Interviewer: What is the target, and where does the binder sit?

Designer: The target is eL18, a protein of the archaeal large ribosomal subunit. The binder, a nanobody, is modelled against a patch of helices, strands and loops carrying both acidic side chains and lysines. Every structure and binding effect here is computed, not measured.

Interviewer: The target sequence is: MSKKNPRIRKLVKKLKQKSHQEGTKIWKDIAERLEKPRSNYSEVNISKINRHVKEGEDIIVPGKVLGSGRLEKPVNIAALDFSDTAITKIKQADGEHLSIEELIQKNPKGSGITIIG

The starting nanobody is: QVKLEESGGGLVQAGGSLRLSCAASERTASDYRMAWFRQAPGAEREFVAVILRTGRYTYYADSVKGRFTISRDNAKVTVYLQMNNLKREDTAVYFCAVGKRGLRNYPDAENYYWGQGTQVTVSS

The predicted pose of the binder on its target:
Amino acid sequence: MSKKNPRIRKLVKKLKQKSHQEGTKIWKDIAERLEKPRSNYSEVNISKINRHVKEGEDIIVPGKVLGSGRLEKPVNIAALDFSDTAITKIKQADGEHLSIEELIQKNPKGSGITIIG
Amino acid sequence: QVKLEESGGGLVQAGGSLRLSCAASERTASDYRMAWFRQAPGAEREFVAVILRTGRYTYYADSVKGRFTISRDNAKVTVYLQMNNLKREDTAVYFCAVGKRGLRNYPDAENYYWGQGTQVTVSS
Repeated sequence: MSKKNPRIRKLVKKLKQKSHQEGTKIWKDIAERLEKPRSNYSEVNISKINRHVKEGEDIIVPGKVLGSGRLEKPVNIAALDFSDTAITKIKQADGEHLSIEELIQKNPKGSGITIIG
Repeated sequence: QVKLEESGGGLVQAGGSLRLSCAASERTASDYRMAWFRQAPGAEREFVAVILRTGRYTYYADSVKGRFTISRDNAKVTVYLQMNNLKREDTAVYFCAVGKRGLRNYPDAENYYWGQGTQVTVSS
């Protein structure tokens, strides 16, 4: 924990606090994923998101979204990072890319969120 | 912020048609979903239709499906509502709206910034 990037440390604290405040598990689950070594962080291509998401769901990737594949659904995707190609494909599908911090603010109860990664 | 200017409202007989237009003051509005809501006297604002950024995805209230068509022209930064087979219950002030970033509940009026509205009156 003491070796983590300051942004990640603040995010983990915020996630645990939000999980307690709202009485929901999802933010704690993400926090625990981000406490693990960086080598365990997810790297998820657009194709995997497209296969697993239903229209209208928000997605969290505890890691980076990569640009391989097609996205055929408008979906909001939150992650630590995105490749430029992933951002383009999300926008072309009428979706939004977000930081995890932004998603917490916009959907504090975590309703309709699926973890991929 | 973004100013929205609705036009095309007026008086029309039942069974008739109107086309509403809404021009946005800022090119950045083309980056957002846009919607129409309506409000009859004494009622809450009611969702009518939404069109996403590219125009590929549209969603409608059940009460207007098959009669109303939302479209957009991003070069003109304008959204349209073609209203066919109008009924007396369609009488309302129609509001153009631009959606807030990242929120998915399209019918929720709190997720939008609003225009001034244009009156549509359907007579028998």

How do they meet?

Designer: Numbering runs sequentially along each chain, without an antibody scheme. In the binder's CDR2 loop, Leu52, Arg53, Thr54 and Tyr57 gather around target Pro74, Lys91 and Asp94. In CDR3, Arg101 forms salt bridges with target Glu96 and Glu102. Each trial alters the best binder so far, the template, and is compared with it.

Interviewer: Is arginine in place of Tyr57 deleterious to binding?

Designer: No, it is predicted to be advantageous, and it enters the template. Like tyrosine, arginine rests against target Pro74 and hydrogen-bonds to the Glu72 backbone. It adds a hydrogen bond to the target's Ala93 backbone and turns simple contact with Asp94 into a salt bridge. That charge pairing plausibly explains the gain.

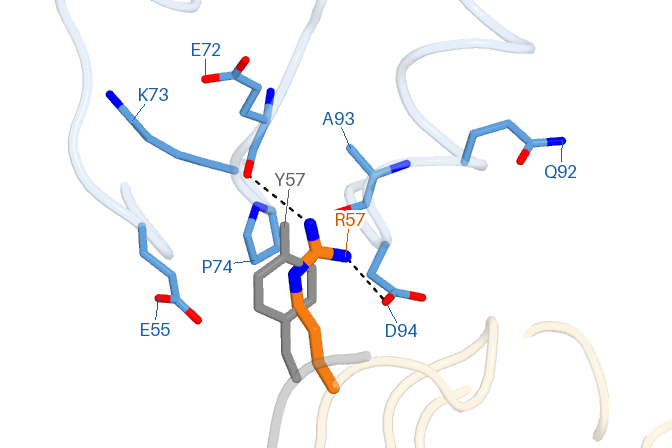
Arginine (orange) in place of Tyr57 (gray), with target residues including Glu72, Pro74, Ala93 and Asp94 in blue. The close-ups each come from a single predicted structure, whose polar contacts are dashed; a bond that most other predictions lack is treated as absent in the text.

Interviewer: With serine in place of Thr28, does binding go down?

Designer: No, predicted binding stays about level, and the template is unchanged. Neither residue makes lasting contact with the target, so the missing methyl group probably matters little.

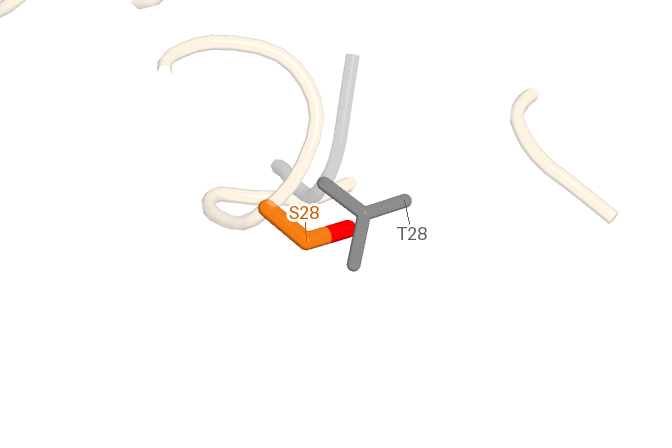
Serine in place of Thr28, with no target residue near enough to draw.

Interviewer: Predict the consequence of tyrosine in place of Leu52 and lysine in place of Leu103.

Designer: Probably far weaker engagement. In the template, Leu52 lies against target Asp94, and Leu103 against target Pro74, Val75 and Asn76. The variant cannot be placed reliably. Added bulk or added charge could be responsible, but their effects cannot be separated.

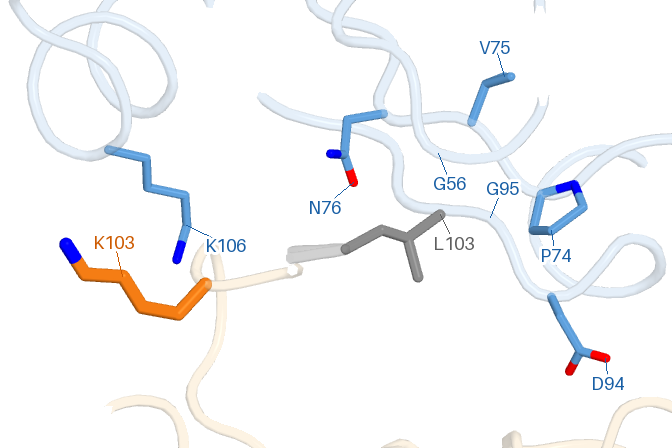
Lysine in place of Leu103, overlaid on the template's pose, with target Pro74, Val75 and Asn76.

Interviewer: Is alanine in place of Thr54, with methionine in place of Leu103, deleterious?

Designer: Yes, predicted binding is weaker. Alanine keeps the backbone hydrogen bond to target Asp94 but lacks the hydroxyl for the side-chain bond. Methionine leaves leucine's patch for target Lys106. Binder Arg53 and Arg101 lose their salt bridges to target Glu96, and new contacts, including a bridge from binder Asp31 to target Lys91, apparently fail to compensate. Either substitution could be at fault.

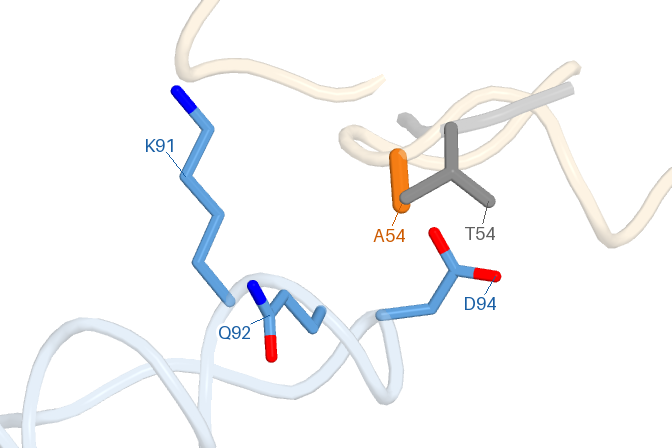
Alanine in place of Thr54, with target Lys91, Gln92 and Asp94.

Interviewer: Does binding fall with histidine in place of Arg33?

Designer: No, it is predicted to rise, and histidine joins Arg57 in the template. The arginine at this CDR1 position has no stable target contact, whereas histidine settles against target Asp94 and hydrogen-bonds to its backbone. The compact ring seems to fit better. Binder Gly102 and Arg104 also gain hydrogen bonds, to target Asn76 and Ser111 respectively.

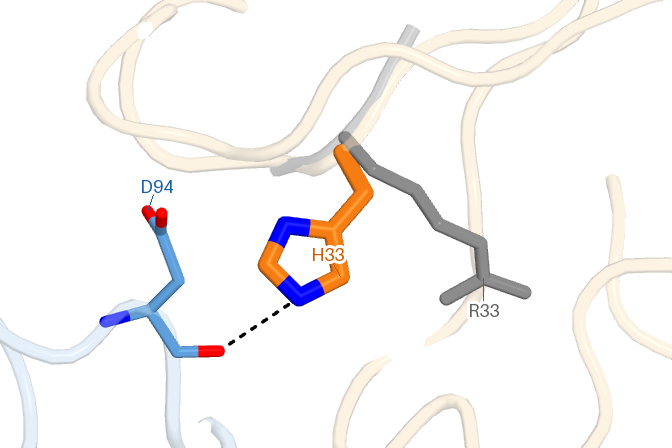
Histidine in place of Arg33, with target Asp94.

Interviewer: What do you predict for threonine in place of Tyr106?

Designer: Probably much weaker engagement. The binder's tyrosine only grazes target Pro74, and threonine makes no lasting contact, so direct contacts hardly explain the size of the loss. Binder His33, Gly102 and Arg104 all lose hydrogen bonds to the target, suggesting that the ring supports the binding loops.

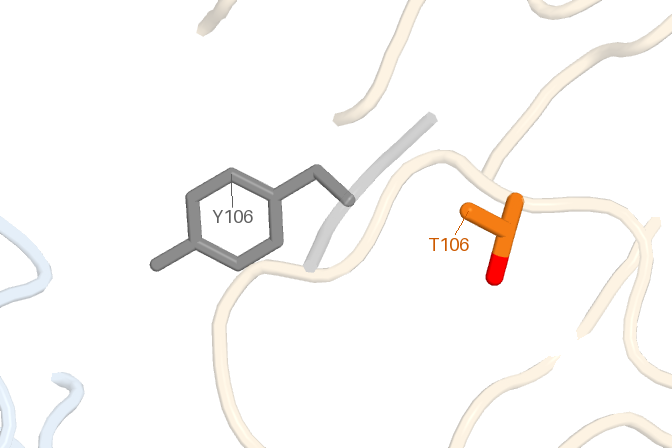
Threonine in place of Tyr106, with the template overlaid on the new pose and no target residue near enough to draw.

Interviewer: Is threonine in place of Arg101 deleterious?

Designer: Yes, severely so in the prediction. Arginine pairs with target Glu96 and Glu102 and hydrogen-bonds to the His97 backbone. Threonine, short and uncharged, merely brushes target Lys106, and binder His33 also loses its hold on target Asp94. Reach and positive charge both seem useful here.

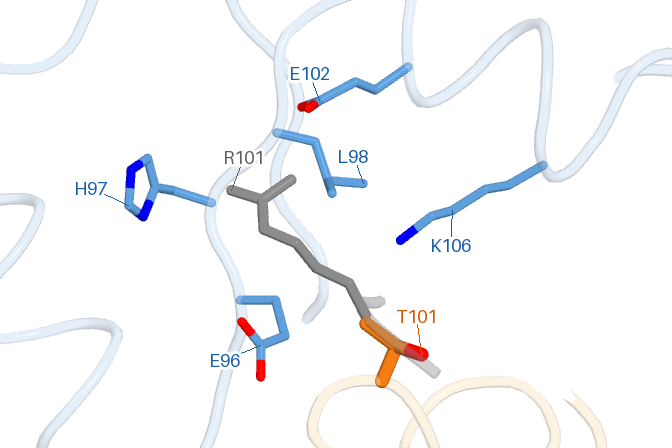
Threonine in place of Arg101, with target Glu96, His97, Glu102 and Lys106.

Interviewer: With lysine in place of Arg57 and asparagine in place of Arg101, does binding go down?

Designer: Yes, predicted binding drops sharply, and no dependable arrangement emerges. Lysine keeps the charge that suits target Asp94 but lacks arginine's broad hydrogen-bonding tip, while asparagine offers the target's glutamates no charge. Since they change together, this does not show whether lysine alone is tolerated.

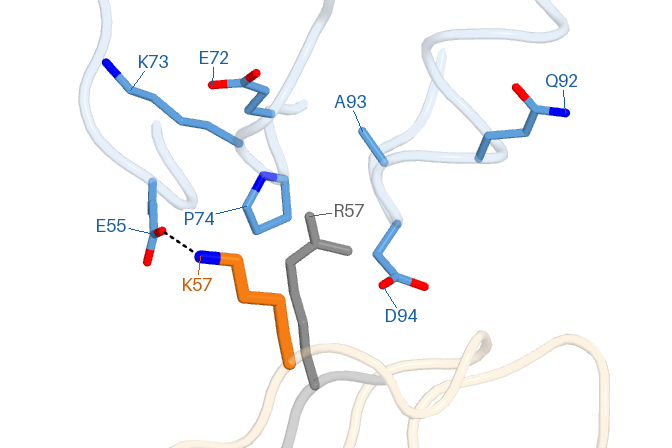
Lysine in place of Arg57, with target Glu72, Pro74, Ala93 and Asp94.

Interviewer: Predict the effect of threonine in place of both Arg57 and Arg104.

Designer: Probably far weaker engagement. These arginines form salt bridges with target Asp94 and Asp58 respectively, and also bond to the target's backbone. The variant's placement is uncertain, so lost charge pairing is only a likely explanation, and each position's share is unknown.

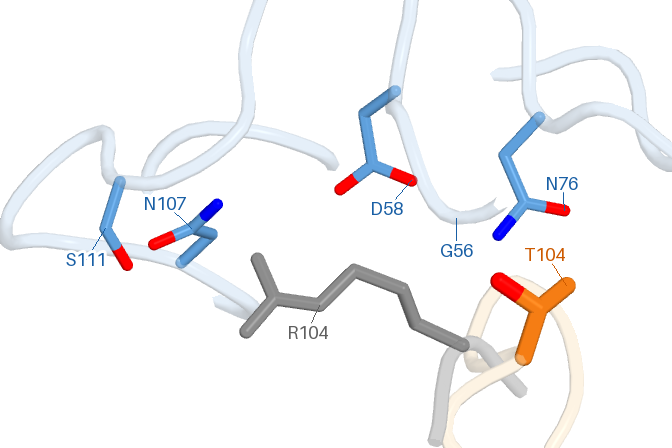
Threonine in place of Arg104, overlaid on the template's pose, with target Asp58, Asn76 and Ser111.

Interviewer: Is tyrosine in place of Arg101 harmful to binding?

Designer: Yes, it is predicted to be harmful, though less so than threonine. The ring lies against target Asn76, Glu96, Leu98 and Lys106, which may partly offset the loss of arginine's salt bridges. Binder Asn111 gains a hydrogen bond to target Lys106, but binder Arg104 loses its links to target Asp58 and Ser111.

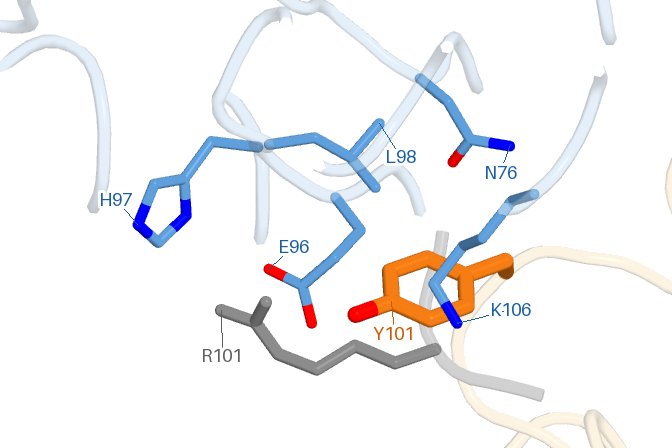
Tyrosine in place of Arg101, with the template overlaid on the new pose beside target Asn76, Glu96, Leu98 and Lys106.

Interviewer: Does binding decline with isoleucine in place of Arg57?

Designer: Yes, predicted binding declines steeply, leaving no trustworthy pose. Isoleucine's hydrocarbon side chain can neither pair with target Asp94 nor hydrogen-bond to the Glu72 and Ala93 backbones. Simply being hydrophobic near target Pro74 appears insufficient.

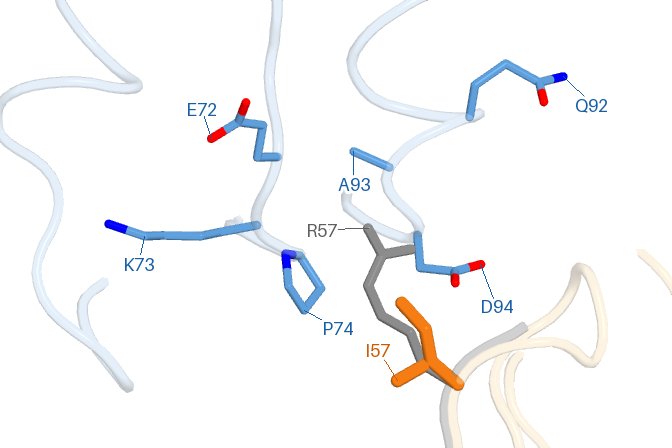
Isoleucine in place of Arg57, overlaid on the template's pose, with target Glu72, Pro74, Ala93 and Asp94.

Interviewer: What follows from asparagine in place of Thr54 and tyrosine in place of Arg57?

Designer: Probably much weaker engagement, with no reliable placement. Restoring tyrosine removes the charge facing target Asp94, and asparagine may not reproduce threonine's fit against target Gln92 and Asp94. The starting nanobody does dock with tyrosine, so asparagine may contribute, but this trial does not isolate it.

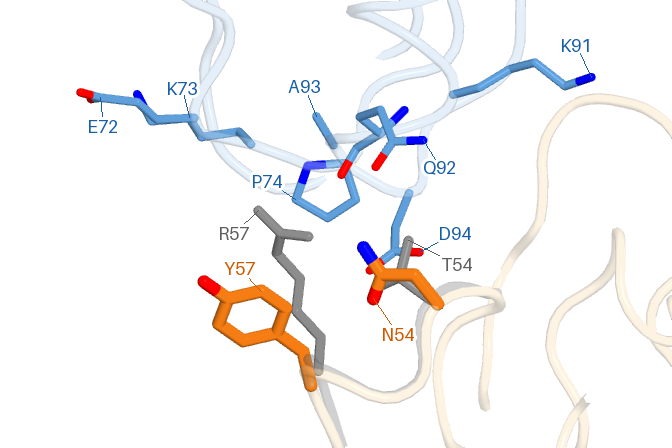
Asparagine in place of Thr54 and tyrosine in place of Arg57, overlaid on the template's pose, with target Pro74, Gln92 and Asp94.

Interviewer: Is serine in place of Tyr32, with isoleucine in place of Leu103, deleterious?

Designer: No, the pair is predicted to be advantageous, and both enter the template. Binder position 32 has no persistent target contact before or after. Leu103 only skims target Asn76 by this stage, while isoleucine makes a backbone hydrogen bond to it. Its branching near the backbone might steady the loop, but neither substitution can take the credit alone.

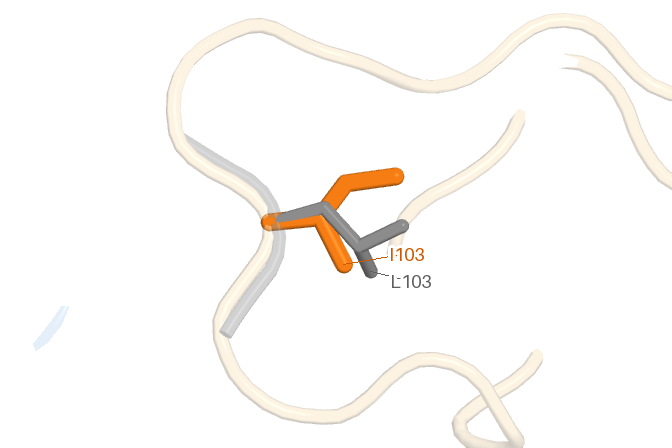
Isoleucine in place of Leu103, with no target residue near enough to draw.

Interviewer: With tyrosine in place of Ile103 and isoleucine in place of Tyr106, does binding go down?

Designer: Yes, a long way in the prediction. Binder position 103 loses its backbone bond to target Asn76, and position 106 its faint touch on target Pro74. Binder His33 and Arg104 lose hydrogen bonds too. That echoes the earlier removal of Tyr106 and fits a supporting role for its ring, although the new tyrosine may also hurt.

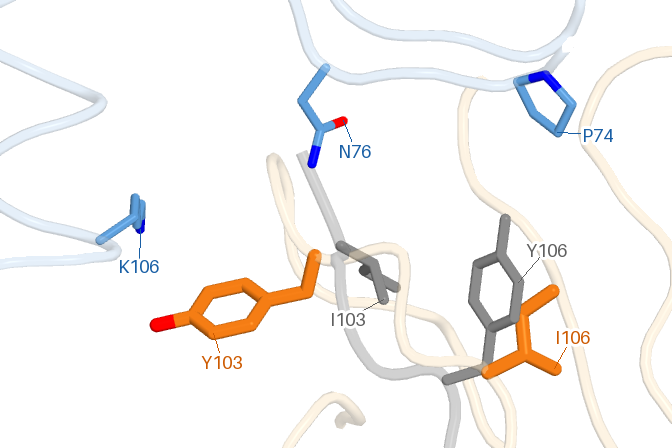
Tyrosine in place of Ile103 and isoleucine in place of Tyr106, with target Pro74, Asn76 and Lys106.

Interviewer: Predict the consequence of leucine in place of His33 and glycine in place of Arg101.

Designer: Probably far weaker engagement. Leucine gives up histidine's contacts with target Asp94, and glycine has no side chain to pair with target Glu96 and Glu102. Binder Ile103 gains contact with target Gly56 and Pro74, but it and binder Gly102 lose their backbone bonds to target Asn76. Both substitutions plausibly contribute.

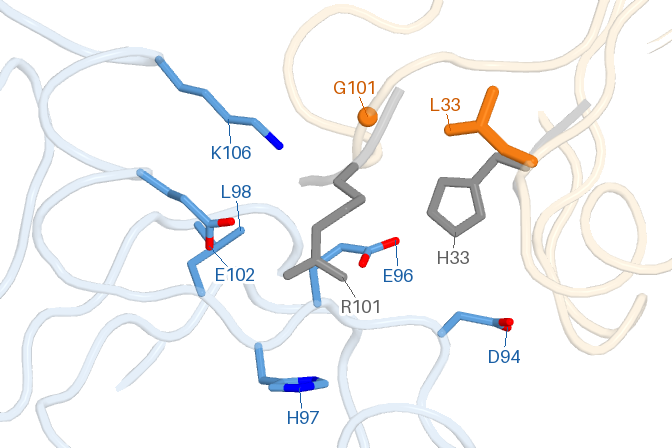
Leucine in place of His33 and glycine in place of Arg101, with target Asp94, Glu96 and Glu102.

Interviewer: Is lysine in place of Asp31 deleterious?

Designer: Yes, the predicted loss is large, although neither residue holds a steady contact with the target. Binder His33 lets go of target Asp94, and binder Arg104 loses its bond to target Ser111. Target Lys91 is nearby, so repulsion between the lysines is possible, but the contacts do not establish it.

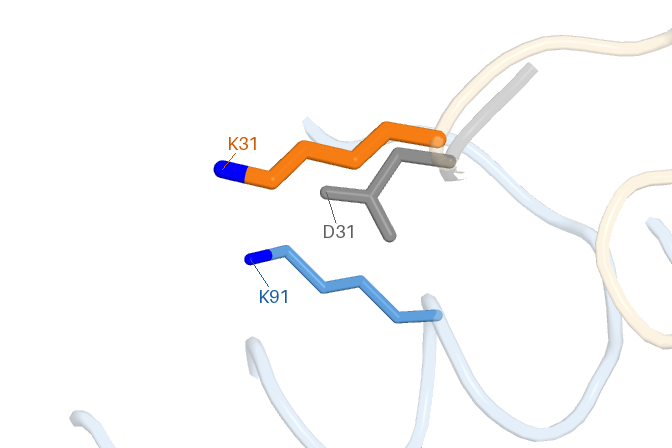
Lysine in place of Asp31, with target Lys91.

Interviewer: Does binding fall when lysine in place of Asp31 comes with methionine in place of Leu52?

Designer: Yes, predicted binding falls greatly, and the binder's position becomes uncertain. Leucine nestles against target Pro74 and Asp94, where the more flexible methionine might fit less well. However, the lysine is very damaging by itself, so methionine's own effect is unknown.

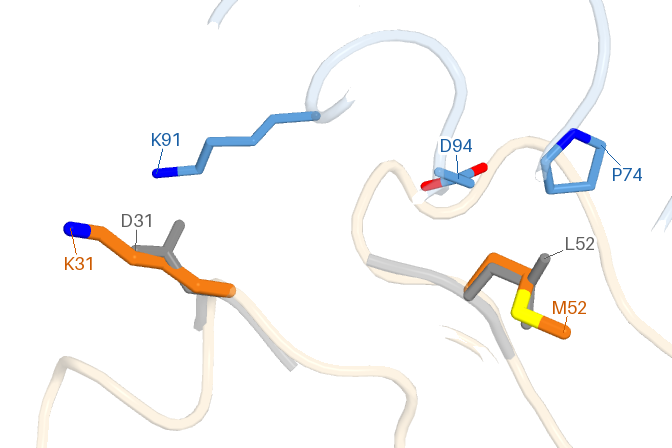
Lysine in place of Asp31 and methionine in place of Leu52, overlaid on the template's pose, with target Pro74, Lys91 and Asp94.

Interviewer: Which design is best overall?

Designer: The one with serine in place of Tyr32, histidine in place of Arg33, arginine in place of Tyr57 and isoleucine in place of Leu103. Its predicted binding is far better than the starting nanobody's, with moderate confidence in the modelled interface.

Its sequence is: QVKLEESGGGLVQAGGSLRLSCAASERTASDSHMAWFRQAPGAEREFVAVILRTGRRTYYADSVKGRFTISRDNAKVTVYLQMNNLKREDTAVYFCAVGKRGIRNYPDAENYYWGQGTQVTVSS

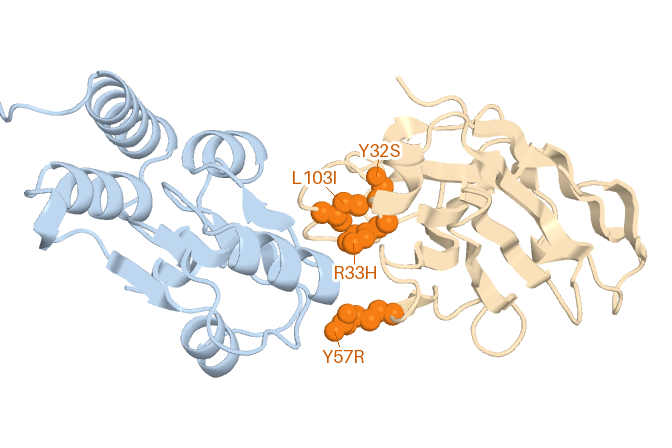
The final complex, with the target pale blue, the binder pale orange and the side chains that differ from the start as orange spheres.

Interviewer: What does this target want from a binder?

Designer: The predictions favor arginines that reach both acidic side chains and nearby backbone: binder Arg57 at target Asp94, Arg101 at target Glu96 and Glu102, and, on less direct evidence, Arg53 at target Glu96 and Arg104 at target Asp58. They also favor surrounding target Asp94 with the binder's compact, polar His33, hydroxyl-bearing Thr54 and aliphatic Leu52. In CDR3, they favor backbone bonds from Gly102 and Ile103 to target Asn76, though isoleucine's benefit is seen only alongside Ser32.

They argue against uncharged replacements for binder Arg57 or Arg101, and against adding positive charge indiscriminately: histidine does better than arginine at 33, and aspartate far better than lysine at 31. They also favor keeping binder Tyr106, which seems to support the interface while scarcely touching the target.